# A nanobody against an anti-sigma factor antagonist

A serine near the end of a helix, just ahead of a glycine-leucine turn, offers an exposed backbone beside a hydrophobic face of this target, an anti-sigma factor antagonist. The structures and binding effects described here all come from computation, with none measured.

Target sequence: MSFRVQREGPRVQLSGTVEHASAVAAREALVRALDGLSGEVVLELSGLESASSVSISVLLRVMAEADRRKLELRLESMPRRLFEMARVSGLDSILPIESLSG

Starting nanobody: QVQLVESGGGSVQPGGSLRLSCVVSGYISSIKYVGWFRQVPGKGLEWVSGINWKSGTQYYADSVKGRFTISQDNAKNTVYLQMNSLKPEDTAMYYCAAITKYSYTGNIDLYWGKGTQVTVSS

Co-folded model of the target and the binder:
């Protein structure tokens, strides 16, 4: 049970599972993936399999860091389960969700 | 520029109650949402509860539904978390956070308090 962060230019992909044990590492890896970027950045989420309060918190922390760096972060291909978590937490209209997967 | 100050944490026995407060100040008109999050050392932050600042709509994580109540007092710019039927698993540092949106960028900003400790032990 692990996660992977991959970057190609302004696109950052998060896949796998983010839970309590890996949340700090996942957040740190995502923050490092922002290094050297400017303008719009896409966080691609189709491979993310976790959909919990922890996953939402990691996304919020990464989005706050992107804003501090003056980046425009967008969320693409959000899995249905994660979107439902955003919806039940009241964050679905606040997060910059560009598209859903599935 | 939003500042948040939490208070009301402490130690209680299982089954006990605590009321957390989060006083919000600064550029309050930009706030869209205030949430409570919690963290155990070595673990990730966990969303617990939230409230839409304008509508007052309340949201709860499954783990706290029926036990916790979020509310706001607009006259005092304060968000409360009433925590009843506390369990050892609720032991954590509790943070409030405000989510704002700036019109020029469309991005969100997230402002955090410094946290207040809640300890539930037998």
């Amino acid at each position: 049970m692990s996660f992977r962060v991959q970057r190609e230019g302004p696109r950052v992909q998060l896949s796998g599972t983010v839970e309590h044990a890996s949340a700090v590492a996942a957040r740190e890896a995502l923050v490092r993936a922002l290094d050297g970027l400017s303008g719009e950045v896409v966080l691609e989420l189709s491979g993310l399999e976790s959909a919990s309060s922890v996953s939402i918190s990691v996304l919020l922390r990464v989005m706050a860091e992107a804003d501090r760096r003056k980046l425009e972060l967008r969320l693409e291909s959000m899995p249905r389960r994660l979107f439902e978590m955003a919806r039940v937490s009241g964050l679905d209209s606040i997060l910059p969700i560009e598209s859903l997967s599935g | 520029q939003v500042q948040l100050v939490e208070s009301g944490g402490g130690s209680v026995q299982p089954g006990g109650s605590l009321r957390l407060s989060c006083v919000v100040s600064g550029y309050i008109s930009s706030i869209k949402y205030v949430g409570w999050f919690r963290q155990v050392p070595g673990k990730g932050l966990e969303w617990v509860s939230g409230i839409n600042w304008k509508s007052g709509t309340q949201y709860y994580a499954d783990s706290v539904k029926g036990r916790f109540t979020i509310s706001q007092d607009n006259a005092k710019n304060t968000v409360y978390l009433q925590m009843n039927s506390l369990k050892p698993e609720d032991t954590a540092m509790y943070y409030c956070a405000a989510i704002t949106k700036y019109s020029y960028t469309g991005n969100i900003d997230l402002y955090w308090g410094k946290g207040t400790q809640v300890t539930v032990s037998s």

Numbering is sequential along each chain, without an antibody numbering scheme. Each candidate made one substitution in the parent, the best nanobody up to that point.

## CDR1 and CDR2 at the S89 turn

Y33S, in CDR1, was a far poorer predicted binder. The tyrosine had hydrogen-bonded to the backbone of that target serine, S89, and rested against S89, G90, L91 and I94. Serine has a hydroxyl but little reach, and the candidate could not be placed reliably.

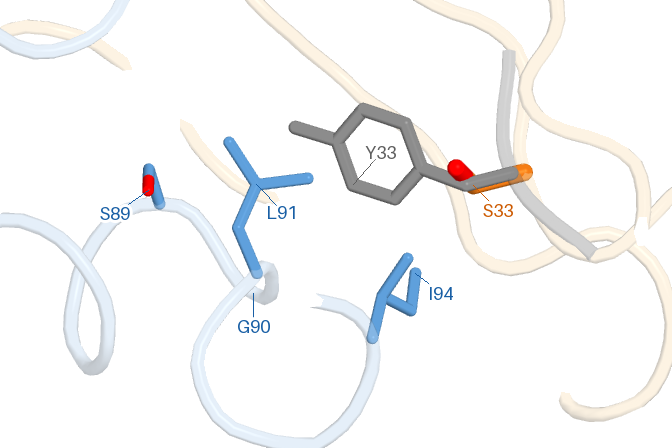
Y33S near target S89, G90, L91 and I94, laid onto the parent's pose, with the old side chain gray, the new one orange and the target blue. These views use one predicted model apiece and draw its polar contacts as dashes; the discussion ignores those that don't recur across predictions.

Y33F was also predicted to weaken binding greatly. Phenylalanine keeps the ring but cannot bond to S89, and the pose was again uncertain. Tyrosine's ring and hydroxyl appeared to be needed together.

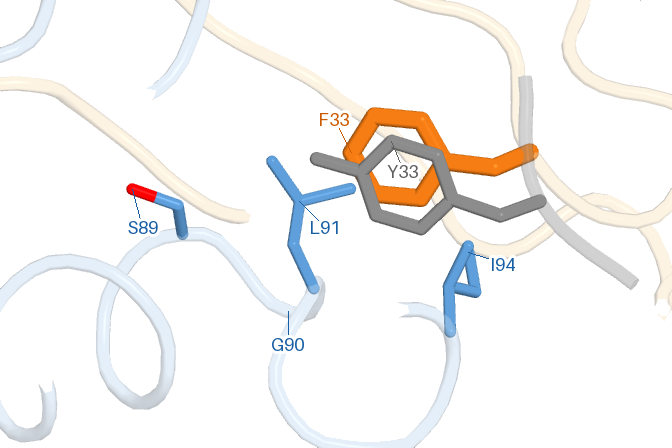
Y33F beside target S89, G90, L91 and I94.

N52D, in CDR2, left predicted binding about the same. Neither side chain held a steady contact with the target, so the new charge had no evident partner.

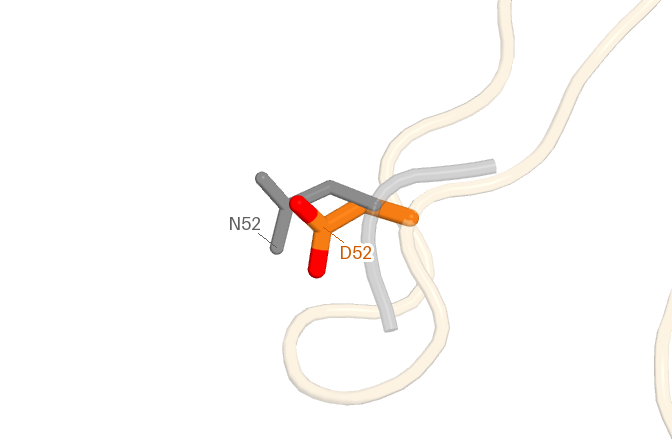
N52D, with no target residue close enough to draw.

Y59R, also in CDR2, was expected to hurt badly. The tyrosine had lain over target S89 and G90, and no dependable pose emerged with arginine. A flexible, charged chain may be a poor cover for this uncharged turn.

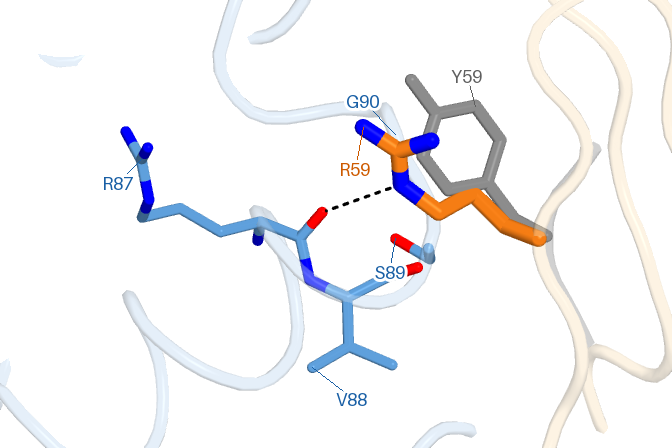
Y59R near target R87, V88, S89 and G90.

Y59W made a poorer predicted binder. Tryptophan still covered S89 and G90 and also reached target V88, but framework L45 lost touch with target R61. The larger ring may have shifted the nanobody. The starting design remained the parent.

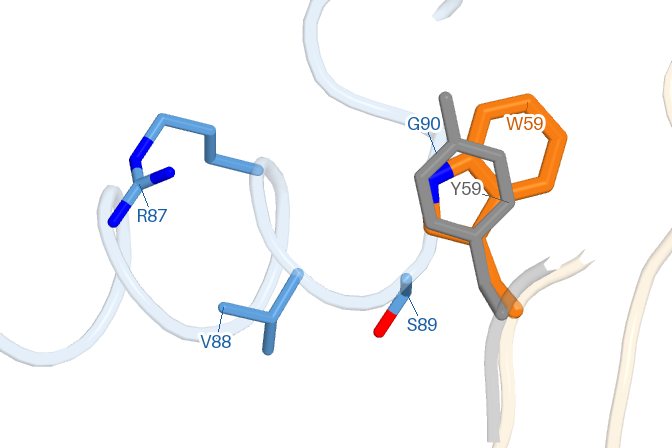
Y59W near target R87, V88, S89 and G90.

## The hydrophobic face and its borders

I108H, in CDR3, was predicted to strengthen binding greatly. Isoleucine had touched only target M63, whereas histidine lay against both M63 and I94. Binder I99 also gained contact with target L60, and binder L110 with R61. The flat ring seemed to seat CDR3 better, and this candidate became the parent.

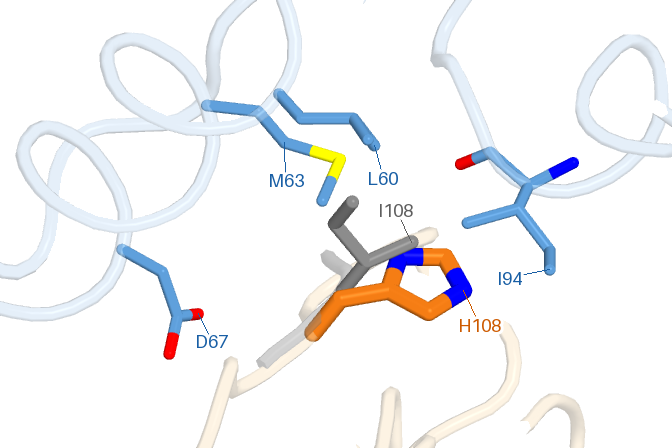
I108H among target L60, M63, D67 and I94.

Next door, D109E made no appreciable difference to predicted binding. The aspartate had no steady contact in this parent, and the longer glutamate only grazed target D67, another acid. It was not kept.

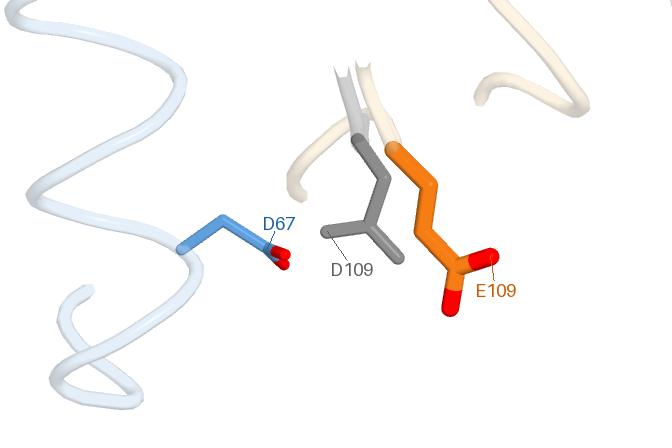
D109E near target D67.

Back in CDR2, Y59G was expected to hurt. Glycine merely brushed target V88 and S89, giving up the ring's cover of the turn. Binder N52 found a hydrogen bond to the G90 backbone and W47 reached target I56, but G44 lost a bond to target H20 and L110 left L60. Tyrosine thus appeared to fit better than either a larger ring or none.

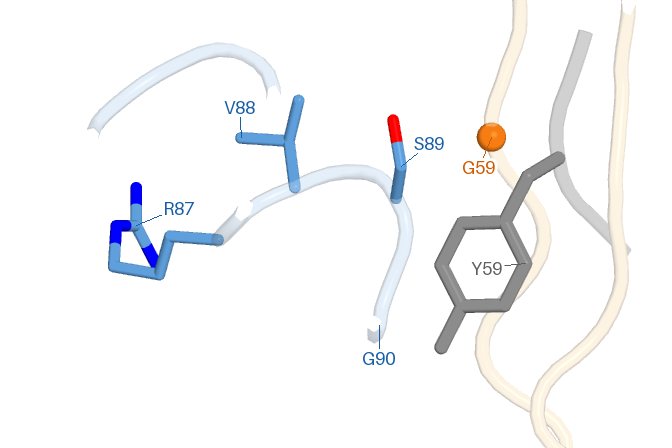
Y59G near target R87, V88, S89 and G90.

L110E, at the base of CDR3, gave a much poorer predicted binder. Leucine had nestled against target L60, R61 and A64, while glutamate touched M63 and A64 and formed no salt bridge with R61. Binder I99 lost L60 too, and framework contacts with H20 and V54 loosened. Putting a charge on this largely nonpolar surface was probably costly.

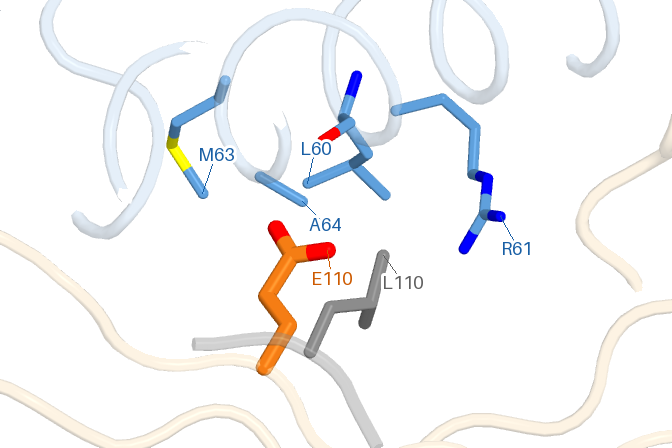
L110E against target L60, R61, M63 and A64.

## The D67–E72 rim and the S89 backbone

With Y102S, in CDR3, the nanobody became a better predicted binder. The tyrosine had made no steady contact, but serine hydrogen-bonded to target D67. Binder T105 also bonded to D67, and both Y104 and T105 met target K70, although I99 lost L60. The small side chain may have let the loop settle onto this charged rim. It was carried forward.

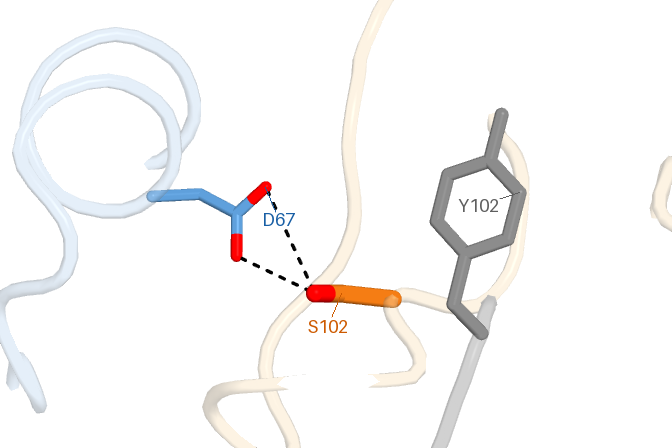
Y102S near target D67.

G106T, further along CDR3, was expected to help. Glycine had no lasting contact, whereas threonine lay against E72 on a target strand and hydrogen-bonded to it through both backbone and side chain. Threonine favors an extended backbone, which may suit a strand edge. The new parent carried I108H/Y102S/G106T.

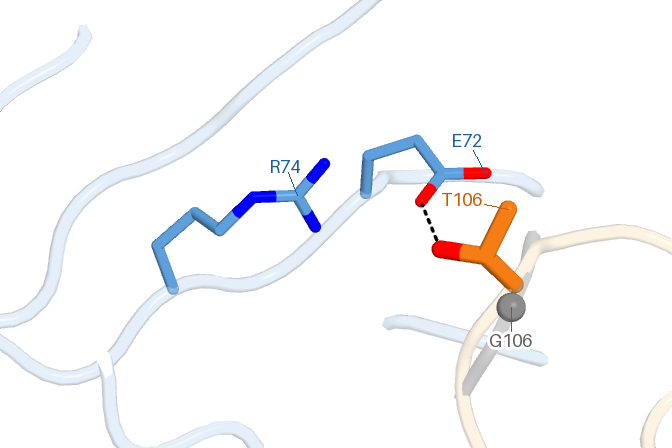
G106T near target E72 and R74.

Retried in this parent, Y33F was again predicted to weaken binding sharply. The ring still touched target G90 and L91, but the S89 hydrogen bond and the I94 contact were gone. Framework W47 also lost a backbone bond to target S53 and its contact with M85. Since only the hydroxyl was removed, that group likely helps position the wider interface.

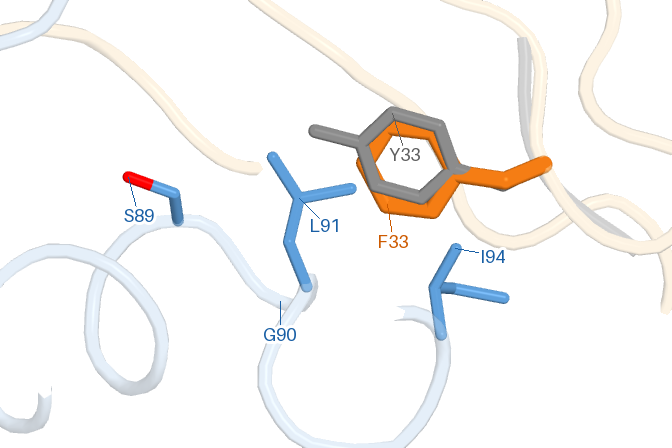
Y33F beside target S89, G90, L91 and I94.

T105E, in CDR3, produced a poorer predicted binder. Threonine had bonded to target D67 and fitted against D67, K70 and E72. Glutamate instead brought a negative charge close to D67, and repulsion plausibly displaced the loop: binder Y104 left K70 and T106 lost its hydrogen bonds to E72.

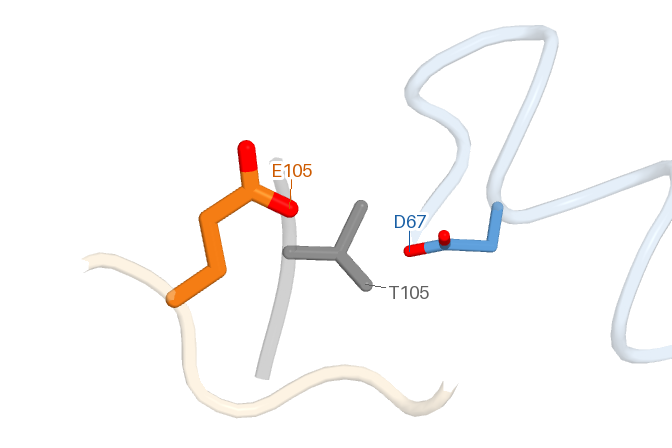
T105E near target D67, with the parent laid onto the new pose.

T105I was likewise expected to hurt. Isoleucine is branched like threonine but has no hydroxyl, and it held no steady contact. Binder T106 lost its backbone bond to E72, and N107 shifted from target L73 and P96 to D67 and L71. With an uncharged replacement also faring worse, the missing bond to D67 seemed the common cause. T105 stayed.

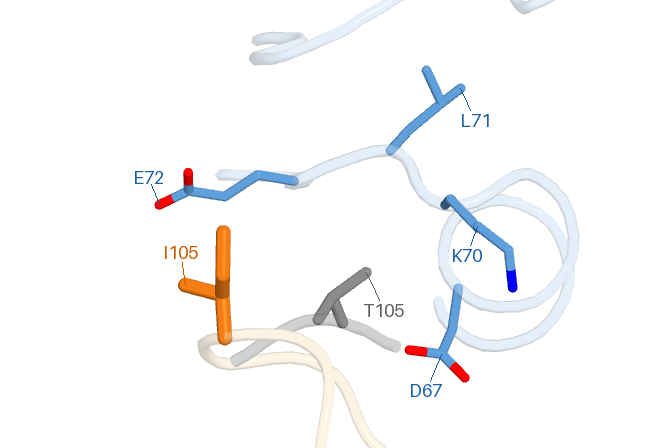
T105I near target D67, K70, L71 and E72.

## Around I94

Y33R, in CDR1, was a far poorer predicted binder. Arginine can donate hydrogen bonds, but it replaced the ring against target G90, L91 and I94 with a charged chain. The pose was too uncertain to show new contacts.

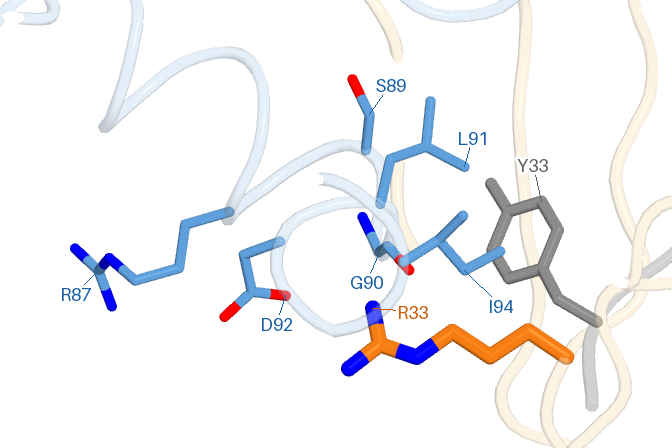
Y33R near target R87, S89, G90, L91, D92 and I94.

I99L, at the start of CDR3, was predicted to weaken binding severely. Both isomers touched target I94, so that contact does not explain the result. Binder H108 gained a backbone bond to D67, but S102 lost its bond there, Y104 left K70, and W47 lost a backbone bond to S53. Isoleucine's branching may support the loop's shape.

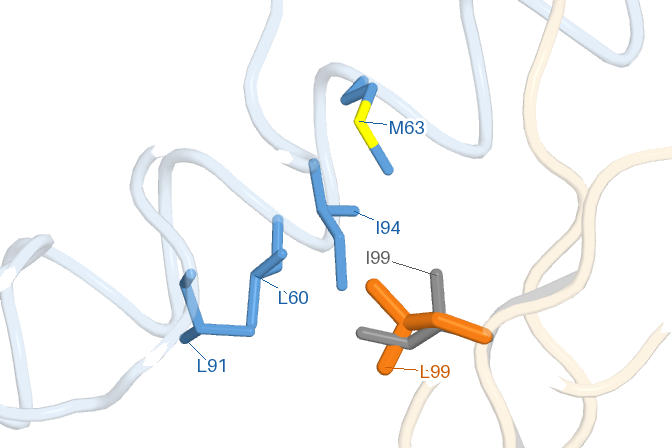
I99L among target L60, M63, L91 and I94.

H108V, in CDR3, was expected to hurt a great deal. In this parent, histidine hydrogen-bonded to the backbone of target I94 as well as touching M63 and I94. Valine kept only the nonpolar contacts. The S102 bond to D67 and framework contacts with S53 and V54 were also lost.

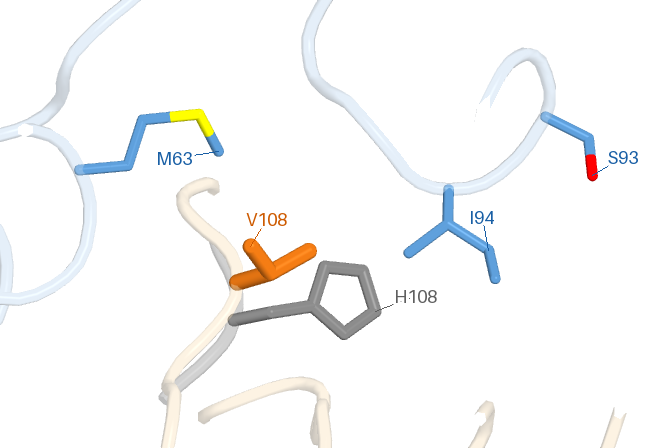
H108V near target M63, S93 and I94.

H108I, a return to the starting residue, also gave a much poorer predicted binder. Isoleucine touched M63 and I94 without the hydrogen bond. Binder K101 bonded to the I94 backbone instead and N107 to D67, but I99 lost I94 and the same framework contacts slipped. Both aliphatic replacements suggested that histidine's flat shape and polar nitrogen suit this spot.

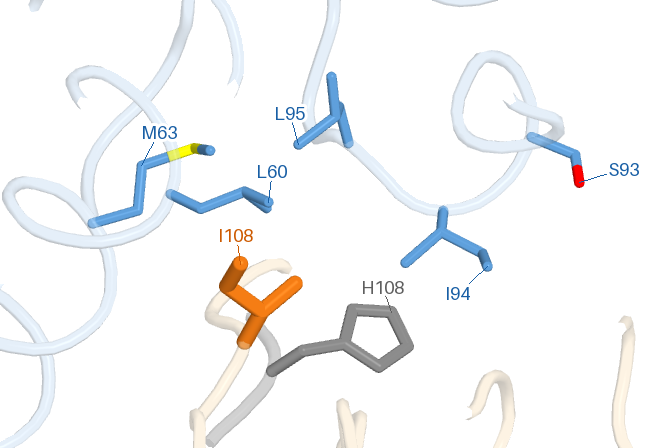
H108I among target L60, M63, S93, I94 and L95.

## The whole interface

The best design was Y102S/G106T/I108H, a far better predicted binder than the start, with a confidently modelled interface.

Final nanobody: QVQLVESGGGSVQPGGSLRLSCVVSGYISSIKYVGWFRQVPGKGLEWVSGINWKSGTQYYADSVKGRFTISQDNAKNTVYLQMNSLKPEDTAMYYCAAITKSSYTTNHDLYWGKGTQVTVSS

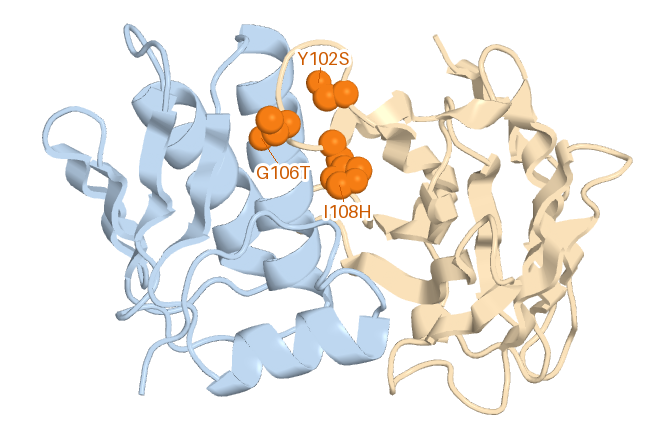
The final complex, with the target pale blue, the binder pale orange and the substituted side chains as orange spheres.

The predictions favor rings that both cover nonpolar surface and bond to the target's backbone: binder Y33 at S89 and H108 at I94. They also favor tyrosine at binder position 59 over the S89–G90 turn, isoleucine at 99 against I94, and leucine at 110 against L60 and A64. Along the charged rim, they favor small hydroxyl side chains, with binder S102 and T105 bonding to D67 and T106 to E72.

Framework residues F37, K43–W47 and W112 supplied the rest of the modelled interface, around target H20, S53, S57, L60 and R61, but were never varied. Binder positions 52 and 109 tolerated the conservative changes tried. The predictions argue against charge at 33, 59 or 110, an acid at 105, removing the hydrogen-bonding groups at 33, 105 or 108, and even a change of branching at 99.